# Fitting a minibinder to a DUF2241 protein

A lone tryptophan lies near the C-terminus of the target, a DUF2241 domain-containing protein from Actinomycetes, and offers its broad ring to an 87-residue minibinder.

Target: MTSSLSLDHILANMELKPQGIYVFVALDEIPEGVEPFATVREYEGQTIVISEDRAIEAGLPTEKRFTRISLDVPSSLETIGITATIAQILASRSITCNSLAGFHRDHLFVQVDKADEALEILHDLKEQAKGWLPQ

Starting binder: NFLSFFAGASFGAFVIAVRVQFYMEQGGSLYEALRALLERIERHKKRAEKLREFREALREMLEVAPPEYREPIRRILREVEELLRRA

Predicted structure:
Amino acid sequence: MTSSLSLDHILANMELKPQGIYVFVALDEIPEGVEPFATVREYEGQTIVISEDRAIEAGLPTEKRFTRISLDVPSSLETIGITATIAQILASRSITCNSLAGFHRDHLFVQVDKADEALEILHDLKEQAKGWLPQ
Amino acid sequence: NFLSFFAGASFGAFVIAVRVQFYMEQGGSLYEALRALLERIERHKKRAEKLREFREALREMLEVAPPEYREPIRRILREVEELLRRA
Repeated sequence: MTSSLSLDHILANMELKPQGIYVFVALDEIPEGVEPFATVREYEGQTIVISEDRAIEAGLPTEKRFTRISLDVPSSLETIGITATIAQILASRSITCNSLAGFHRDHLFVQVDKADEALEILHDLKEQAKGWLPQ
Repeated sequence: NFLSFFAGASFGAFVIAVRVQFYMEQGGSLYEALRALLERIERHKKRAEKLREFREALREMLEVAPPEYREPIRRILREVEELLRRA
């Protein structure tokens, strides 16, 4: 069995959806009334991922901005390492990609000024993969 | 790491490099990855079109690949060229 067949099915059927602008903020504690997208407890305090709009409302720093791109892969095609492979693809094109693994899907965070390029690369890979599927 | 060598290559070569990187991360060699792709192409209903695309990608990869990767690429390229001559 060749892994190249599995990769083509995954790429051809993955869905990439931009979901707005997000920031990562380090805090001693999460302010009352703030509902972050994600939180990470660290020795230094809390790291939160929060939409730009919510960060502005809460008076939080918004200097380093990322586009969140949700990555959906059909459950029958899920495989270990696909998000890492996508990050490597983007890194090879000088695009930094952070990711968060959710229970239902992964989320990619790409610098705002590189997000359109990242989506273009990944959509082109998706279209190319369709041409490699058996027919 | 393999993929980074082909970041400036054409899209066709880059796509091949992506597949090779994925295969090698699962324990395969470069030659085994390229062999597997060729076997897939030989079974494809657009075989000749895919062989020509693969030939072009391999030629470009050979031009920019580090020395340690050149012989596996060259071996497969020779086979693709022969297959295209017989078609």

Initially, binder helix 2 lies against target residues including Leu7, Ile89 and Leu125, while helix 3 meets the tryptophan, Trp132. All structures and changes in binding described here are computed, and none is measured.

## 1. V18I, F22L

Problem: What do V18I and F22L do in binder helix 2?

Solution: The mutant is a poorer predicted binder than the start. Ile18 keeps target Ile89 and adds Leu125, while Leu22 retains target Leu7 and Thr85. These contacts leave the decline unexplained.

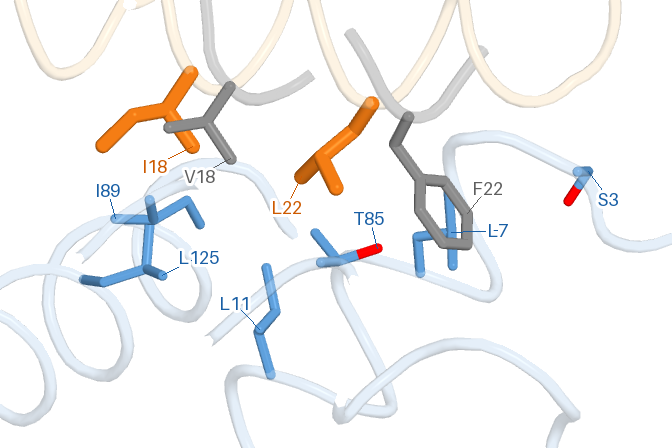
F22L and V18I (old side chains gray, new orange) are shown with target residues in blue, including Leu7, Thr85, Ile89 and Leu125. Throughout, dashed lines are the polar contacts of just the one model drawn; the description keeps to bonds found in a majority of the models.

## 2. F11L

Problem: How does F11L, in helix 2, fare alone?

Solution: The swap is computed to be unfavorable. The ring lies against target Asp124, Leu125 and Gln128, whereas leucine meets only Glu120. New backbone hydrogen bonds to target Arg93 apparently fail to compensate.

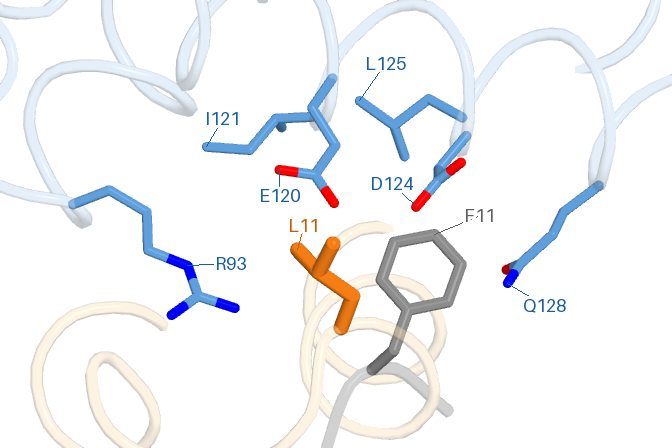
F11L is shown with target Glu120, Asp124, Leu125 and Gln128.

## 3. L3K, F14L, Q21N, E53L

Problem: What follows from L3K in helix 1, F14L and Q21N in helix 2, and E53L in helix 4?

Solution: The mutant comes out far behind in the prediction, and cannot be placed reliably. Binder Leu3 and Phe14 normally cover target Ile89, so disturbed hydrophobic packing is a plausible cause.

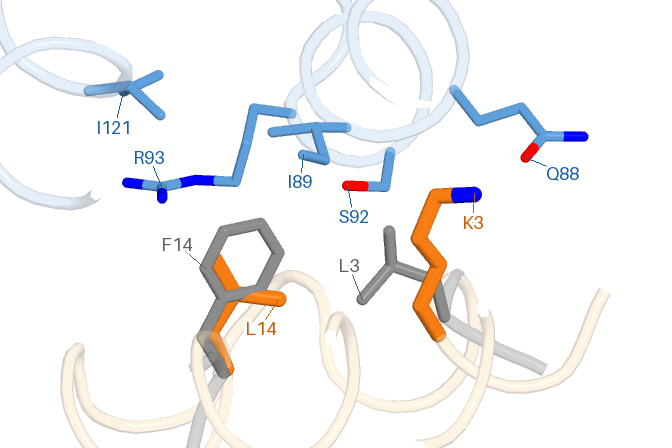
F14L and L3K are laid onto the earlier pose beside target Ile89, Ser92 and Arg93.

## 4. L3R, V15N, Q21N, I41A

Problem: How do L3R, V15N, Q21N and I41A act across helices 1 to 3?

Solution: Predicted binding is about unchanged. Arg3 hydrogen-bonds to target Gln88, Asn15 trades packing on target Leu125 for a hydrogen bond to Asp124, and Ala41 still reaches target Trp132. Polar gains may offset lost packing.

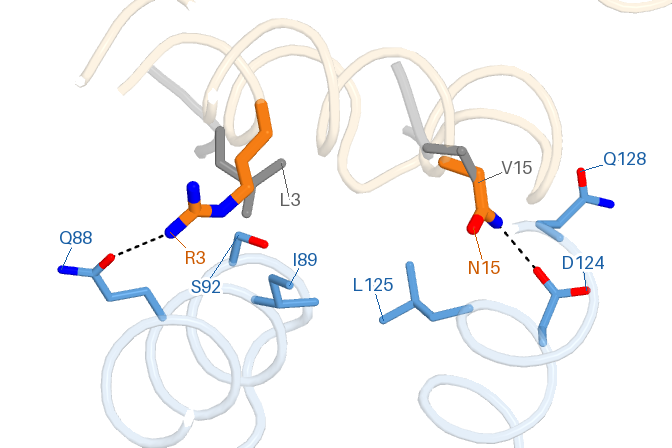
L3R and V15N appear with target Gln88, Ile89, Asp124 and Leu125.

## 5. F14Y, R19K

Problem: What comes of F14Y and R19K in helix 2?

Solution: The calculation has no clear preference. Tyr14 replaces packing on target Ile89 and Arg93 with hydrogen bonds to Ser92 and the Ile89 backbone. Lys19, still positive, preserves the salt bridge to target Asp8.

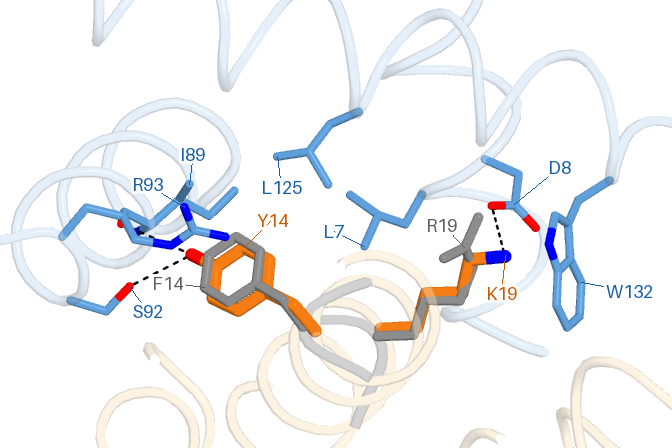
R19K and F14Y appear with target Asp8, Ile89, Ser92 and Trp132.

## 6. R40Q, K50N

Problem: What happens when R40Q and K50N remove charges from helices 3 and 4?

Solution: The mutant comes out level in the prediction. Gln40 turns the salt bridge with target Asp8 into a hydrogen bond, perhaps an adequate substitute. Asn50 loses the hydrogen bond to the target's Gly131 backbone.

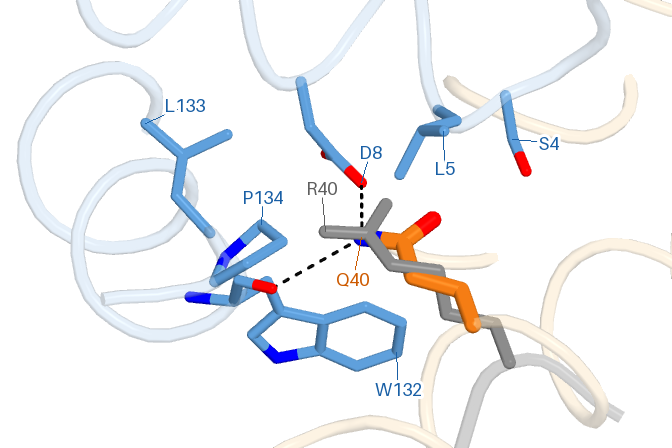
R40Q is shown with target Leu5, Asp8 and Trp132.

## 7. A36V

Problem: Does A36V, in helix 3, matter?

Solution: The swap is computed to be neutral. Alanine has no lasting contact, and valine only grazes target Ser4, probably burying little surface.

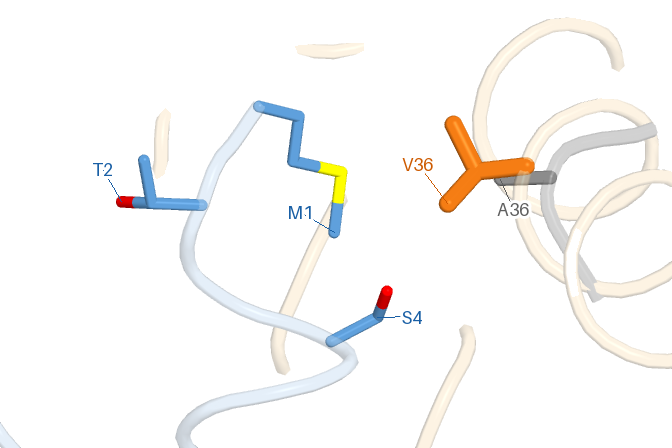
A36V is shown with target Met1, Thr2 and Ser4.

## 8. F22K, R40Q

Problem: How does R40Q fare alongside F22K in helix 2?

Solution: The modelled interface deteriorates. Lys22 hydrogen-bonds to target Thr85 but leaves Leu7, and Gln40 exchanges target Leu5, Asp8 and Trp132 for Ser4. Since mutant 6 tolerates R40Q, a charge replacing the hydrophobic ring is the likelier cause.

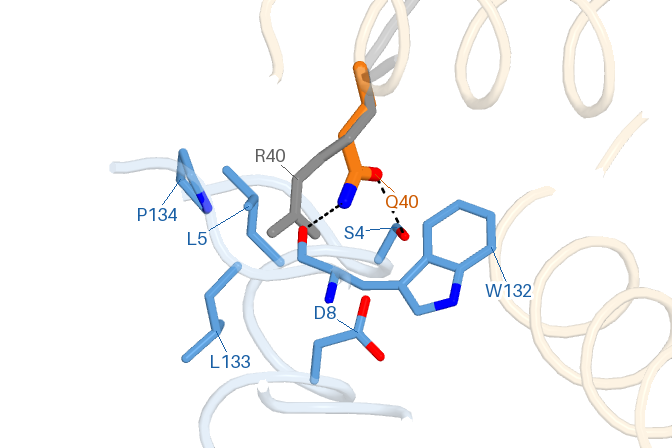
R40Q appears with target Ser4, Leu5, Asp8 and Trp132.

## 9. E53Q

Problem: What does E53Q do in helix 4?

Solution: Predicted binding holds steady. Glutamate has no regular target partner and glutamine merely brushes target Trp132, suggesting that this charge matters little.

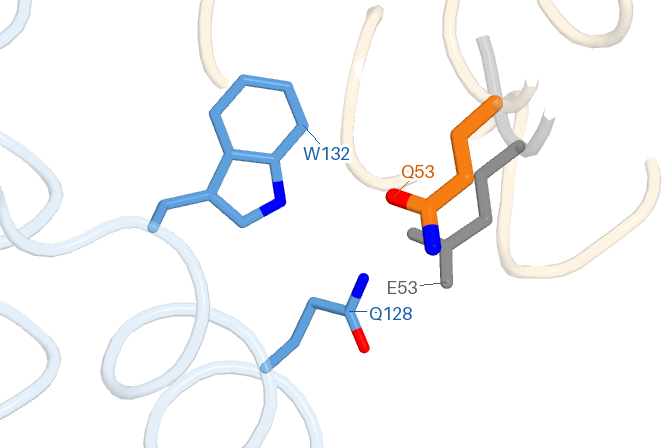
E53Q is shown with target Gln128 and Trp132.

## 10. F14M

Problem: What results when F14M gives helix 2 a flexible side chain?

Solution: The prediction is roughly a tie, so the start remains the best design so far. Methionine keeps target Ile89 and Arg93 and adds Leu125, apparently standing in for the nonpolar ring.

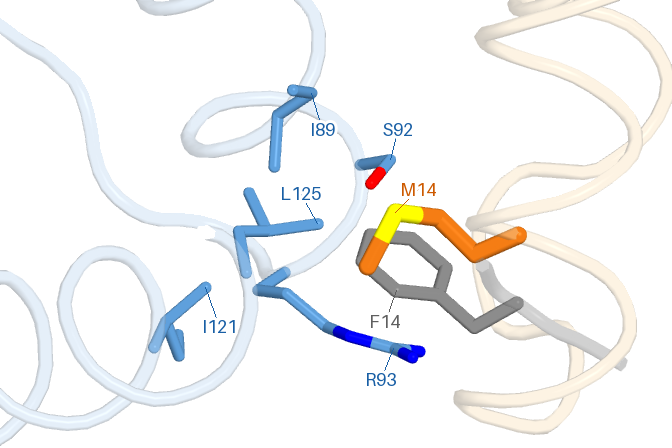
F14M is shown with target Ile89, Arg93 and Leu125.

## 11. F11L, F22L, H44N, K50M

Problem: How do F11L and F22L combine with H44N, in the loop after helix 3, and K50M, in helix 4?

Solution: The mutant is a better predicted binder and becomes the best design so far. Leu11 moves to target Ile121, and Leu22 meets target Ser4 and Leu7. Asn44 gives up packing on target Trp132 but hydrogen-bonds to the backbone of Leu133 as well as Gly131. Met50 trades a hydrogen bond for packing on target Gly131 and Trp132.

Both leucines occur in earlier disfavored mutants, so positions 44 and 50 may supply the gain, though neither is tested alone.

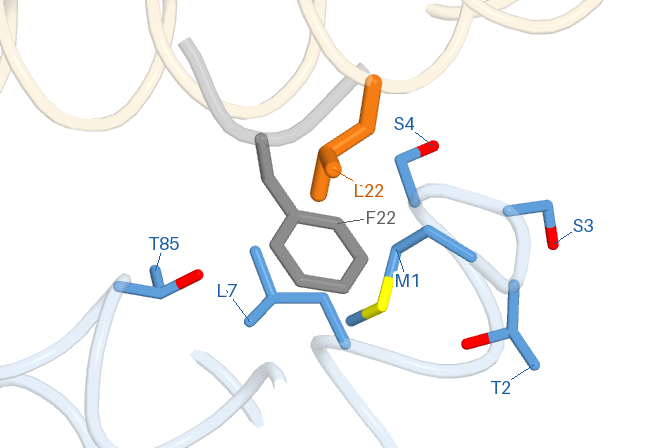
F22L is shown with target Ser4, Leu7 and Thr85.

## 12. L11M, F14D, E25R, I41M

Problem: What do L11M, F14D and E25R in helix 2 do with I41M in helix 3?

Solution: The calculation strongly disfavors them and yields no trustworthy pose. Aspartate may be costly to bury where binder Phe14 covers target Ile89, but the other swaps could contribute.

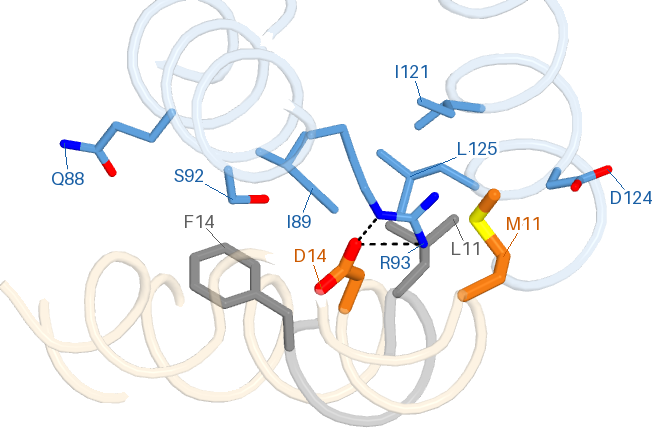
L11M and F14D appear with target Ile89, Ser92 and Ile121.

## 13. Q26N, L37N, I41M, N44D

Problem: What follows from Q26N in helix 2, L37N and I41M in helix 3, and N44D in the next loop?

Solution: This mutant comes out behind in the prediction, with a shifted pose. Asn37 still touches target Trp132, but binder Met41 and Ile16 do not. Asp44 loses the hydrogen bonds to the target backbone, possibly because a carboxylate cannot donate them as an amide can.

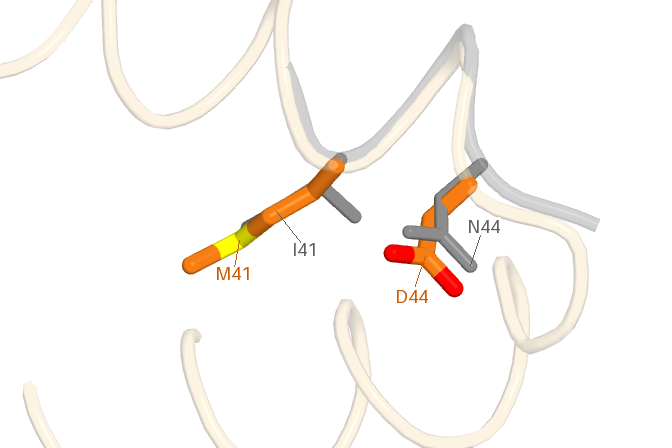
N44D and I41M are shown with the old binder laid onto the new pose, and no target residue near enough to draw.

## 14. I16E, L22F, E25K, I41M

Problem: How does I41M fare with I16E, L22F and E25K in helix 2?

Solution: The modelled interface deteriorates sharply. Glu16 scarcely reaches target Trp132, which isoleucine covers, and binder Asn44 loses target Leu133. Phe22 keeps target Leu7, and Met41 keeps Trp132. Charge beside the tryptophan is a reasonable, though unproven, explanation.

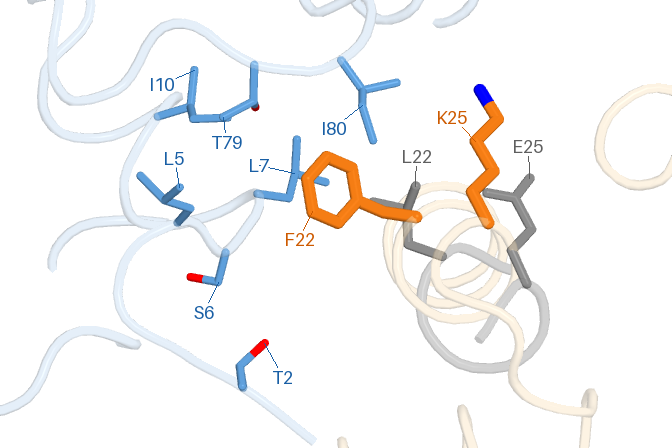
L22F and E25K appear with target residues including Ser6 and Leu7.

## 15. A33G

Problem: What happens when A33G removes a methyl group from helix 3?

Solution: The swap is computed to be favorable and is carried forward. Neither residue makes steady contact with the target. Binder Leu11 gains target Arg93, but the contacts offer no direct explanation.

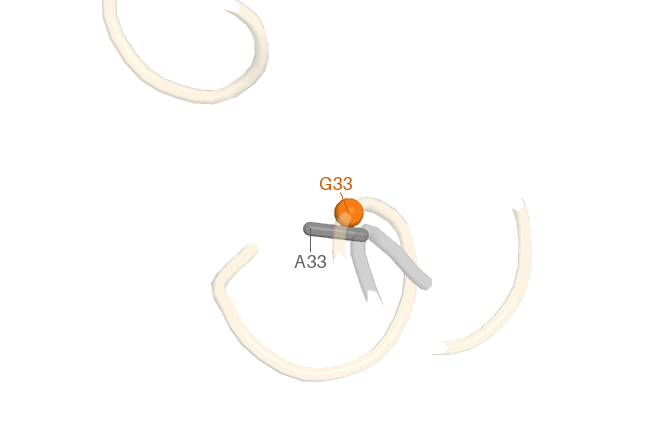
A33G is shown with no target residue near enough to draw.

## 16. A7V

Problem: What does A7V do in the loop before helix 2?

Solution: Predicted binding stays about the same, so alanine remains. Alanine skims target Ser92, while valine hydrogen-bonds to target Arg93 through its backbone, which needs no particular side chain.

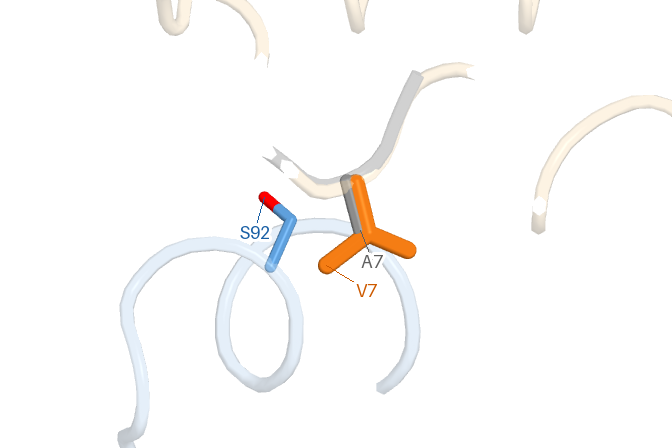
A7V is shown with target Ser92.

## 17. F14Y, R19K

Problem: How do the helix 2 swaps F14Y and R19K fare on the best design so far?

Solution: The pair comes out ahead in the prediction and is kept. Tyr14 retains target Ile89 and Ser92 but leaves Gln88. Lys19 leaves target Trp132 but keeps the Asp8 salt bridge. Binder Leu11 gains target Leu125, and binder Arg40 hydrogen-bonds to the target's Ser4 backbone. The pair is neutral in mutant 5, so its value seems to depend on the intervening swaps.

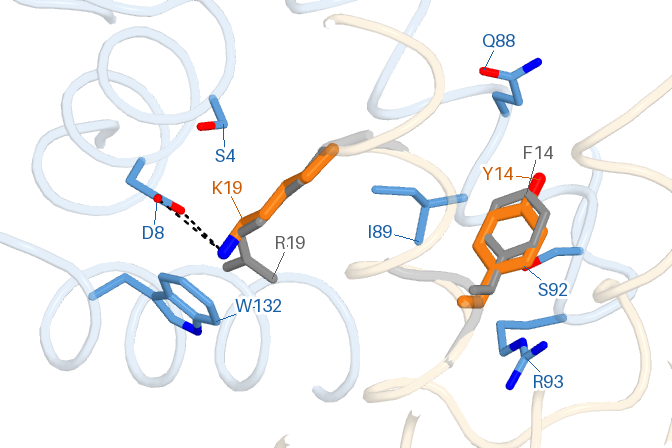
R19K and F14Y appear with target Ser4, Asp8, Ile89 and Ser92.

## What the target wants

The best design overall carries F11L, F14Y, R19K, F22L, A33G, H44N and K50M, and is a far better predicted binder than the start.

Final binder: NFLSFFAGASLGAYVIAVKVQLYMEQGGSLYEGLRALLERIERNKKRAEMLREFREALREMLEVAPPEYREPIRRILREVEELLRRA

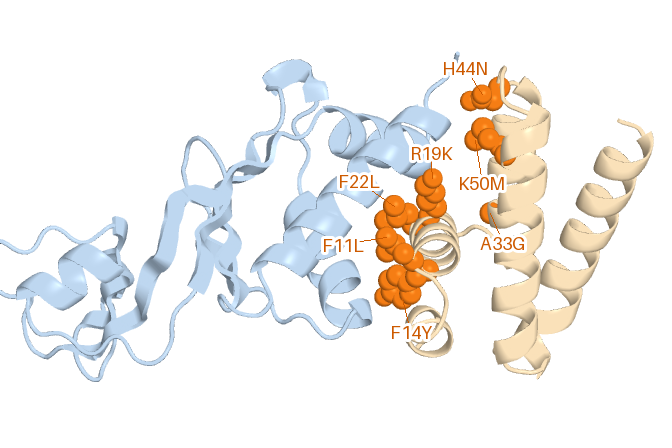
The final complex shows the target in pale blue, the binder in pale orange and the changed side chains as orange spheres.

The predictions favor a nonpolar cradle for target Trp132, formed by binder Ile16, Leu37, Ile41 and Met50, with a hydrogen-bond donor such as Asn44 facing the nearby target backbone. Along helix 2, they favor Leu11 against target Ile121 and Leu125, Tyr14 against target Ile89, and Leu22 against target Leu7, although these choices come out ahead only in combination. Positive side chains at binder positions 19 and 40 pair with target Asp8, and the backbone of binder Ala7 and Ala9 holds target Arg93.

The calculation disfavors mutants that put charge at binder positions 14, 16, 22 or 44. Each also carries other swaps, so avoiding charge there is an inference from the shared pattern.